# Reviewing a nanobody against a Bacillaceae HD domain-containing protein

The target is an HD domain-containing protein from Bacillaceae.

Target sequence, possibly one domain of the protein: MKAGYEDDIIAAGILHDCVEDTELTIDQLKNVFGLKIASIVEGCSEPDKSLPWETRKEHSIEFLKGASEDIRAVACADKLHNIKSIIADFNQEGDKVWQRFNRGKVQQEWYYRSIAESLGHISRFPLVDDLKEEINRLFY

Starting nanobody, numbered sequentially rather than by an antibody scheme: QVQLVESGGGLVQPGRSLRLSCAASGYPISDYVMAWYRQAPGKQRELVASILTSGSTYYADSVKGRFTISRDNGKNTVYLQMNSLKPEDTAVYYCNVIPDGYWGQGTQVTVSS

The two are predicted to dock like this:
Amino acid sequence: MKAGYEDDIIAAGILHDCVEDTELTIDQLKNVFGLKIASIVEGCSEPDKSLPWETRKEHSIEFLKGASEDIRAVACADKLHNIKSIIADFNQEGDKVWQRFNRGKVQQEWYYRSIAESLGHISRFPLVDDLKEEINRLFY
Amino acid sequence: QVQLVESGGGLVQPGRSLRLSCAASGYPISDYVMAWYRQAPGKQRELVASILTSGSTYYADSVKGRFTISRDNGKNTVYLQMNSLKPEDTAVYYCNVIPDGYWGQGTQVTVSS
């Protein structure tokens, strides 16, 4: 990452995907990788996927507003990666990209703009500025 | 059937205030994320503010510190208090229910000398 964050932040990003896609638990992460990485992964994870999309996103928006710098950095990098992927797909297929999402363009814009505000609330670090720039590129 | 009706727009001088209202019918607004958007002539709609089911609020950078979103669950109404208005705030303002994407008809705000 251009911001110079540690290998622990990169590892947490990779493991975040693993927890979401498998039955791997936070306690298992603590045992194998230690408290720092497990705490970052837990902070970036959505609590209950059976909840409505809006409820899950509200939880993330509120949590990240007060989260530690390491958690906010990992979450910001994850969102930046996701939005760059959406932009790449939009360049290939236009507005059809929105059909892949549980919600349409309006709801996705609300989410990304809200999460970016939360990530920069305590302190505005360069990765947040990068994220806001890509948000404007996609939605304007 | 869900219906959103915005009101409270008008012509005001720079530096003045307006309060917009969005009356909802068909479901309780307390259960949903509510938002205000605006669209200036020839521009795309932009998110202005939102209020979460918890009551937490979020604002676009361009209005932060000047606008306040709130709601009255008893009246099933969302408000946007707009202070220190600037010509750049001139737009049609819409309220929206984020989960369902329903839009009201909009209310015009014009800030001009």

All structures and outcomes here are computed predictions, not laboratory measurements.

## Y58F and I98P

The binder's Tyr58, in CDR2, grazes target Ser114. Ile98, in CDR3, lies against target Gln107 and Trp110, with a backbone hydrogen bond to Gln107. Replacing them with phenylalanine and proline is predicted to be harmful, so the starting design remains the reference. No reliable pose emerges. Proline may disrupt the backbone bond, though neither substitution is tested alone.

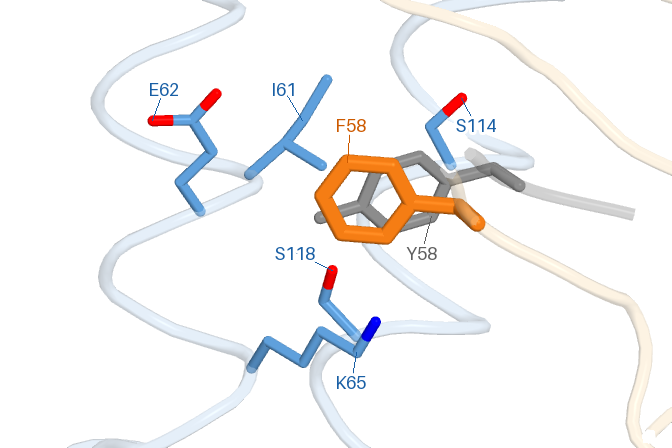
Y58F near target Ile61, Lys65 and Ser114, with the old side chain gray, the new one orange and target residues blue. In every panel, a dashed line is a polar contact in that particular model; the text goes by what most predictions agree on, which may be fewer bonds.

## L52I and T57W

In CDR2, Leu52 rests against target Glu58 and Glu62, while Thr57 just reaches target Lys65. With isoleucine and tryptophan, computed binding goes down. The model cannot place this variant confidently; branching nearer the backbone or the bulky indole might distort the loop.

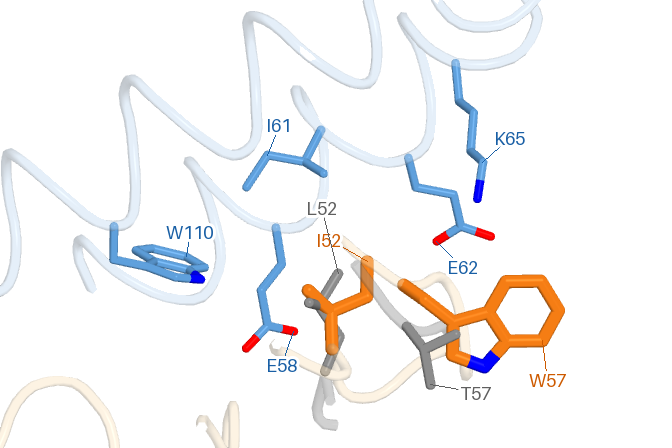
L52I and T57W beside target Glu58, Glu62 and Lys65.

## T57S and Y58T

Both substitutions shrink CDR2 residues with marginal contacts, Thr57 to target Lys65 and Tyr58 to target Ser114. Predicted binding is improved, and this variant becomes the reference.

Ser57 makes a backbone hydrogen bond to target Lys65, while Thr58 only skims the surface. Leu52 gains contact with target Ile61, although framework Arg45 loses its salt bridge to target Glu109. Smaller side chains may let the loop settle differently against the helix.

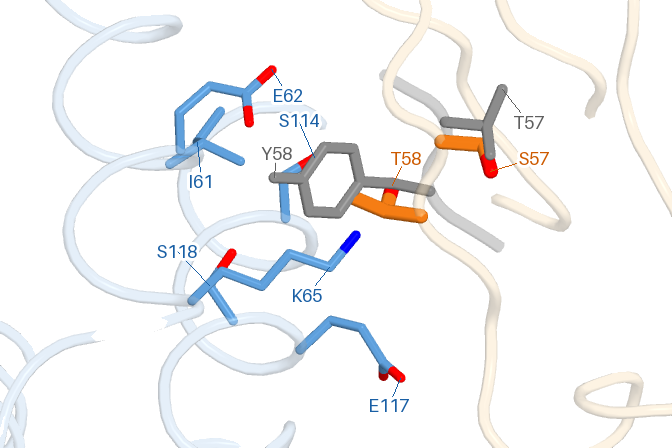
T57S and Y58T with target Ile61, Lys65, Ser114 and Glu117.

## S50N, T53I and Y59N

In CDR2, Ser50 hydrogen-bonds to target Trp110, Thr53 holds target Glu58 through backbone and side-chain hydrogen bonds, and Tyr59 brushes target Glu117. The variant is much less likely to bind, by the model, and has no dependable pose. Isoleucine lacks threonine's hydroxyl, so losing that bond to the glutamate plausibly contributes.

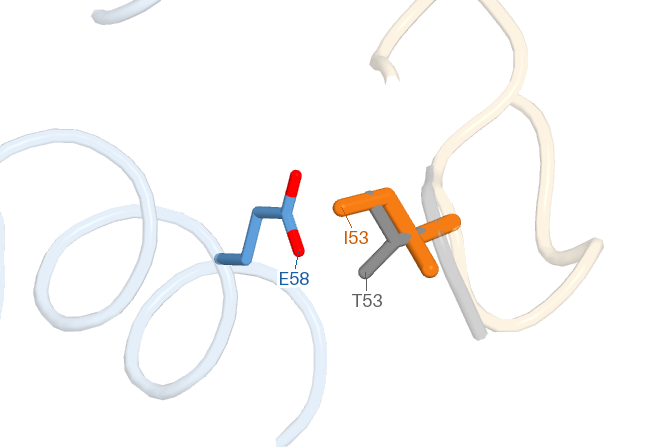
T53I next to target Glu58.

## T53R and P99Q

Thr53, hydrogen-bonded to target Glu58, becomes arginine. CDR3 Pro99, which touches target Glu54 and has a backbone bond to target Gln107, becomes glutamine. The pair is predicted to be beneficial and is carried forward.

Arg53 keeps the backbone bond to target Glu58, forms a salt bridge with it and hydrogen-bonds to target Thr55. Gln99 still touches target Glu54. A long, positive side chain probably suits this acidic patch, although its share of the gain is not isolated.

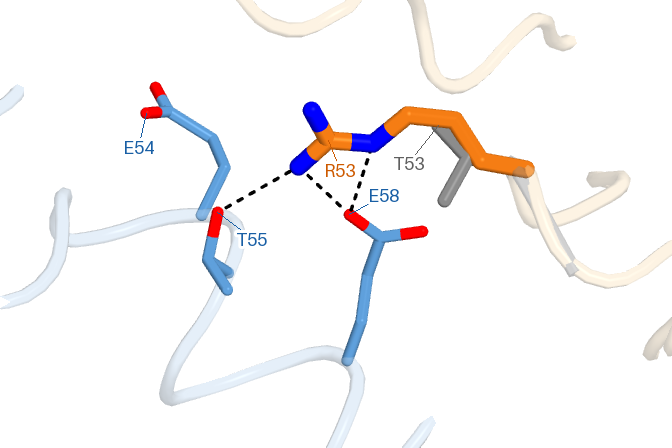
T53R among target Glu54, Thr55 and Glu58.

## L52D and S56N

Leu52 now contacts target Glu58, Ile61, Glu62 and Trp110, and CDR2 Ser56 hydrogen-bonds to target Lys65. With aspartate and asparagine in their places, computed binding drops sharply. No trustworthy pose is available to explain it. In this version of the loop, giving up leucine's nonpolar contacts may go uncompensated.

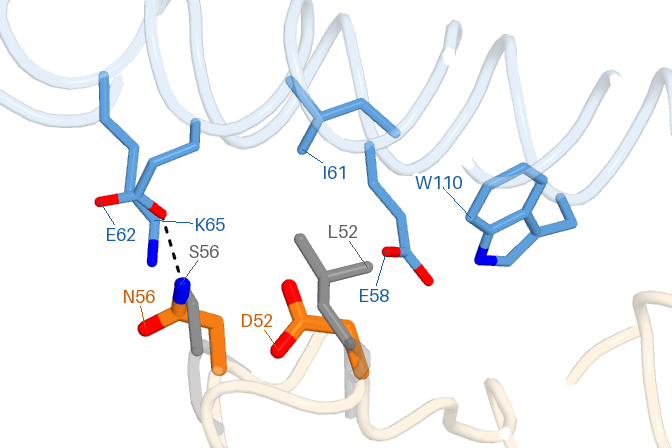
L52D and S56N near target Glu58, Ile61, Glu62 and Lys65.

## R53T, I98P and Q99R

Arg53, bonded to target Thr55 and Glu58, reverts to threonine. Proline replaces Ile98, beside target Gln107 and Trp110, and arginine replaces Gln99, beside target Glu54. The combination is predicted to be strongly deleterious.

Thr53 hydrogen-bonds to target Glu58, but the salt bridge and the link to target Thr55 vanish. Pro98 still meets target Trp110, while the backbone bond to target Gln107 passes to Arg99. An arginine in CDR3 apparently cannot offset these changes.

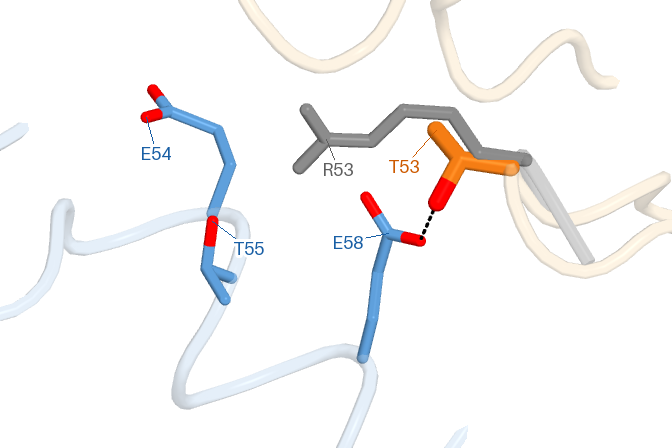
R53T facing target Glu54, Thr55 and Glu58.

## V33I, S50T and T58F

CDR1 Val33 sits against target Glu58 and Trp110, Ser50 hydrogen-bonds to that tryptophan, and Thr58 lightly meets target Ser114 and Glu117. Enlarging all three is predicted to be helpful, giving a new reference.

Ile33 extends to target Glu54, Thr50 adds packing against target Trp110 while keeping its hydrogen bond, and Phe58 lies against target Ile61, Lys65 and Ser118. The added nonpolar bulk probably fills space the smaller residues left open.

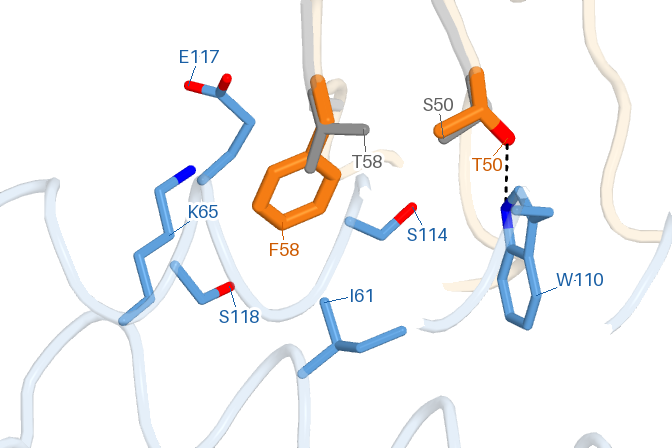
T58F and S50T with target Ile61, Lys65, Trp110 and Ser118.

## L52D, S54L and S56N

Leu52 leans on target Glu58 and Glu62, and its CDR2 neighbours Ser54 and Ser56 both hydrogen-bond to target Glu62. Computed binding goes up with the three substitutions, and all enter the reference.

Leu54 now covers target Glu58 and Glu62. Asn56 touches target Ile61 and hydrogen-bonds to target Glu62 and Lys65, while Asp52 contacts target Glu58 despite their like charges. Elsewhere, Phe58 shifts to target Arg113 and Glu117, and Thr50 loses its hydrogen bond.

L52D and S56N were predicted to be very harmful earlier. Leu54 may replace the packing that Leu52 supplied, but binder positions 33, 50 and 58 also differ, so the reversal cannot be assigned to it alone.

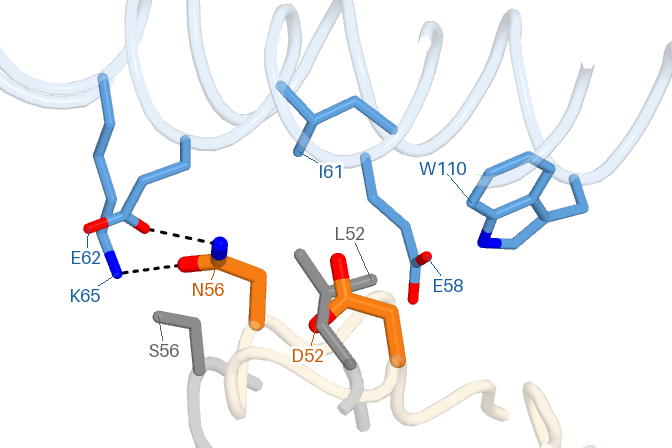
L52D and S56N alongside target Glu58, Ile61, Glu62 and Lys65.

## F58D and I98Y

Phe58, against target Arg113 and Glu117, becomes aspartate, and Ile98, against target Gln107 and Trp110, becomes tyrosine. Predicted binding is greatly reduced, with no convincing pose. The aspartate may be repelled by target Glu117, and the tyrosine may be too large for its site.

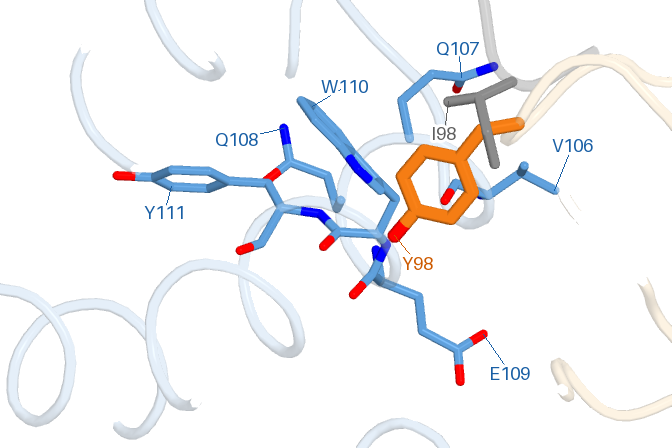
I98Y laid onto the reference pose, near target Gln107 and Trp110.

## I33M, F58D and Q99K

Ile33 contacts target Glu54, Glu58 and Trp110, Phe58 meets target Arg113 and Glu117, and Gln99 touches target Glu54. By the model, replacing them makes binding far less likely, and the placement is uncertain. F58D recurs from the preceding variant, making the lost ring a suspect, though methionine or lysine could also contribute.

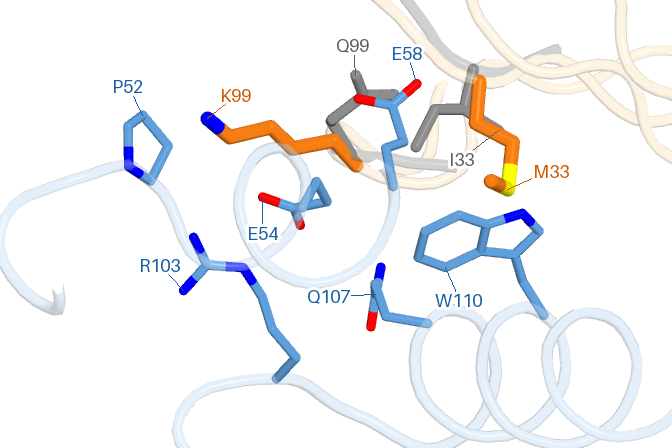
I33M and Q99K overlaid on the reference pose, with target Glu54, Glu58 and Trp110.

## R53H, I98H and Q99N

Histidines replace Arg53, partner of target Thr55 and Glu58, and Ile98, partner of target Gln107 and Trp110. Gln99, at target Glu54, shortens to asparagine. The set is predicted to be very harmful and yields no reliable complex. Mostly neutral and fairly polar, histidine probably imitates neither arginine's charge nor isoleucine's packing.

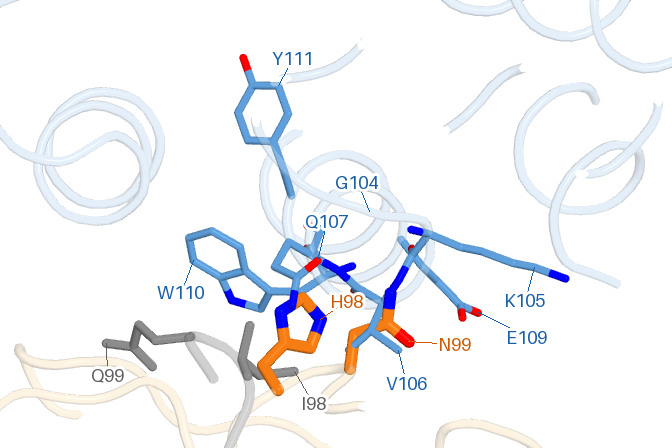
I98H and Q99N placed on the reference pose, near target Val106, Gln107 and Trp110.

## R53A, F58Y and I98L

This variant truncates Arg53 at target Glu58, adds a hydroxyl to Phe58 at target Arg113 and Glu117, and moves the branch of Ile98 at target Trp110. Computed binding falls steeply.

The nanobody adopts a different pose, with Ala53 on target Leu35, Tyr58 hydrogen-bonded to target Glu62 and Leu98 on target Phe63. These new contacts likely reflect the loss of the original anchoring.

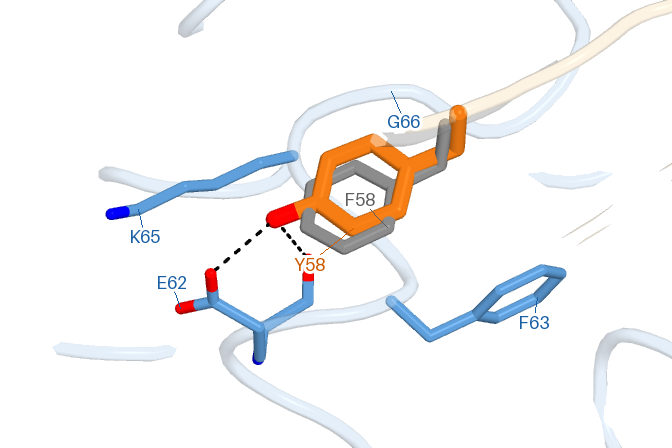
F58Y with the old binder laid onto the new pose, beside target Glu62, Phe63, Lys65 and Gly66.

## R53T, N56S and I98F

Arg53 bonds to target Thr55 and Glu58, Asn56 bridges target Glu62 and Lys65, and Ile98 fits against target Gln107 and Trp110. Their replacement is predicted to be highly deleterious, and the model settles on no pose. The shorter CDR2 residues may lose polar contacts, while phenylalanine may crowd the tryptophan.

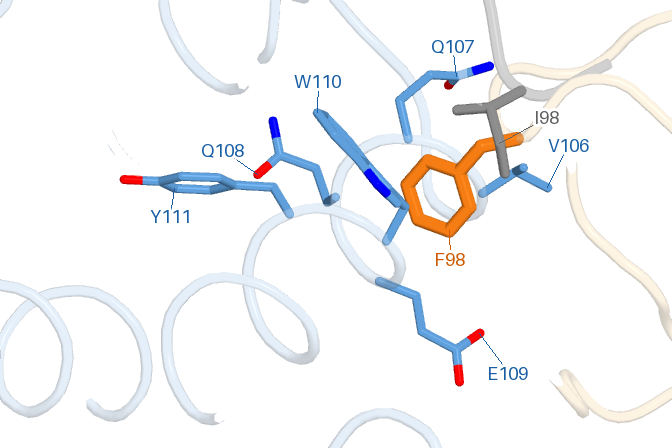
I98F superimposed on the reference pose, near target Gln107 and Trp110.

## I33L, R53G and F58A

Ile33, beside target Glu54, Glu58 and Trp110, changes shape. Arg53 and Phe58 lose the groups that engage target Glu58 and target Arg113, respectively. Predicted binding is severely reduced, without a credible pose. Stripping two large interface side chains is a plausible cause, and glycine may also loosen CDR2.

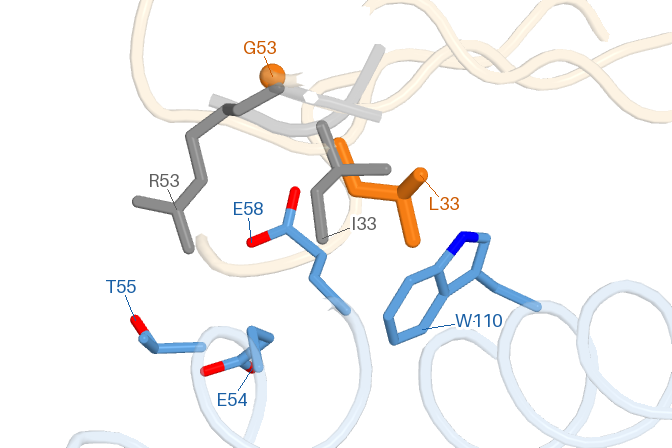
I33L and R53G laid onto the reference pose, with target Glu54, Thr55, Glu58 and Trp110.

## R53H and N96I

Arg53 links target Thr55 and Glu58, whereas CDR3 Asn96 scarcely reaches target Val106. With histidine and isoleucine, the model finds binding less likely.

His53 hydrogen-bonds to target Glu58 but lacks the salt bridge, the backbone bond and the reach to target Thr55. Ile96 remains peripheral, which suggests that losing arginine is the main cost.

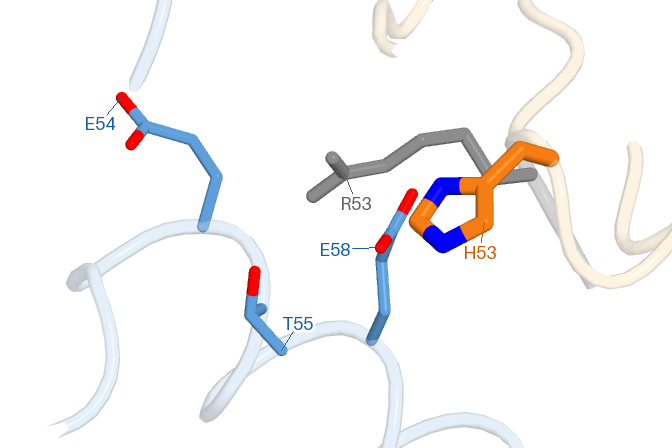
R53H beside target Glu54, Thr55 and Glu58.

## R53Y and F58T

Tyrosine replaces Arg53 at target Thr55 and Glu58, and Phe58, on target Arg113 and Glu117, returns to threonine. Computed binding goes far down. The pose changes, putting Tyr53 against target Leu35, Lys36 and Ser39, and Thr58 against target Gly66. The replaced residues probably help orient the nanobody.

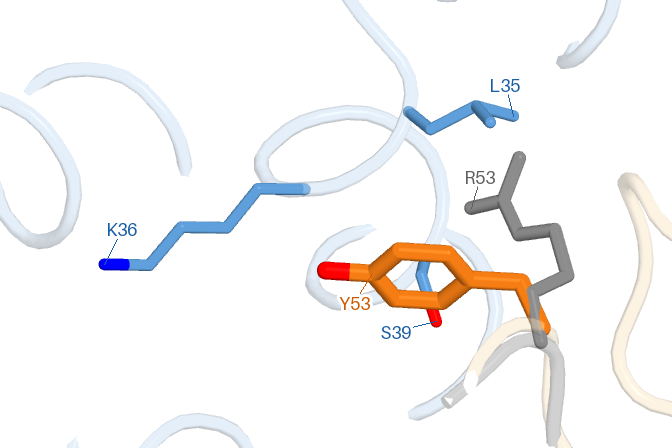
R53Y with the old binder laid onto the new pose, near target Leu35, Lys36 and Ser39.

## T50E, D52G and R53Y

Thr50 rests on target Trp110, while Asp52 and Arg53 both contact target Glu58. Changing all three is predicted to be strongly harmful, and no confident placement results. Adding a charge beside the tryptophan, loosening the loop and removing the salt bridge could each contribute.

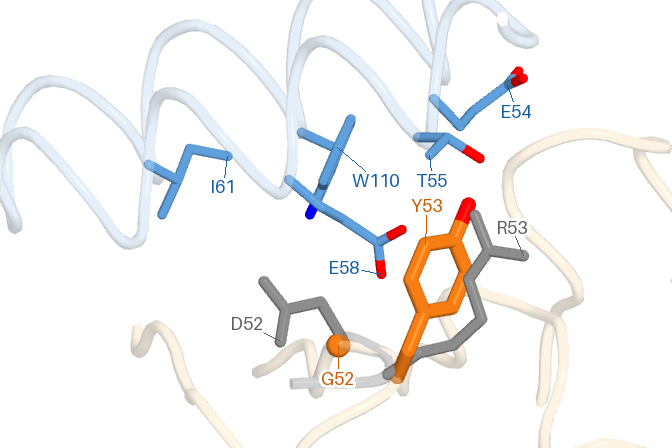
R53Y and D52G overlaid on the reference pose, near target Thr55, Glu58 and Trp110.

## What the predictions favor

The best design is the reference established by L52D, S54L and S56N, which also carries V33I, S50T, T53R, T57S, Y58F and P99Q relative to the start. Its modelled interface is confident, and its predicted binding is greatly improved over the starting nanobody's.

Final sequence: QVQLVESGGGLVQPGRSLRLSCAASGYPISDYIMAWYRQAPGKQRELVATIDRLGNSFYADSVKGRFTISRDNGKNTVYLQMNSLKPEDTAVYYCNVIQDGYWGQGTQVTVSS

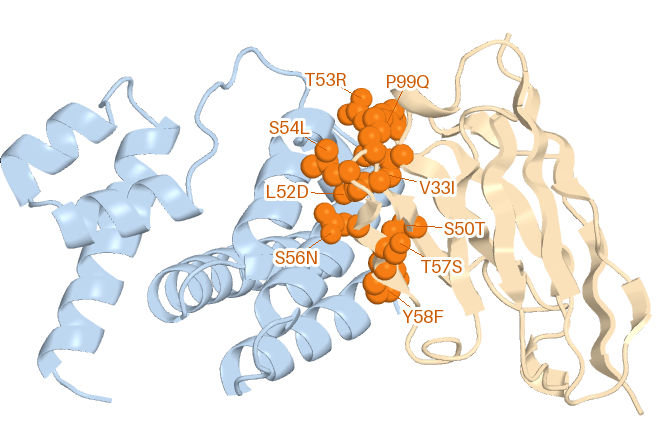
The final complex, with the target pale blue, the binder pale orange and side chains that differ from the start as orange spheres.

Along the target's acidic helix, the predictions favor a long, positive side chain at binder position 53, where arginine reaches target Thr55 and Glu58. Every variant that removes it has reduced predicted binding, though each includes other substitutions. Nearby, they favor nonpolar Leu54 over target Glu58 and Glu62, and the amide of Asn56 between target Glu62 and Lys65. These two and Asp52 are best treated as a set.

Around target Trp110, the model prefers compact, branched binder residues: Ile33, Thr50 and Ile98, the last with a backbone bond to target Gln107. Phe58 supplies an aromatic surface against target Arg113 and Glu117, and framework Lys64 forms a salt bridge with that glutamate.

The predictions disfavor combinations that put proline or an aromatic ring at binder position 98, or that exchange Phe58 for a small or acidic residue. Such preferences depend on context, since the same substitutions can accompany a predicted loss in one sequence and a gain in another.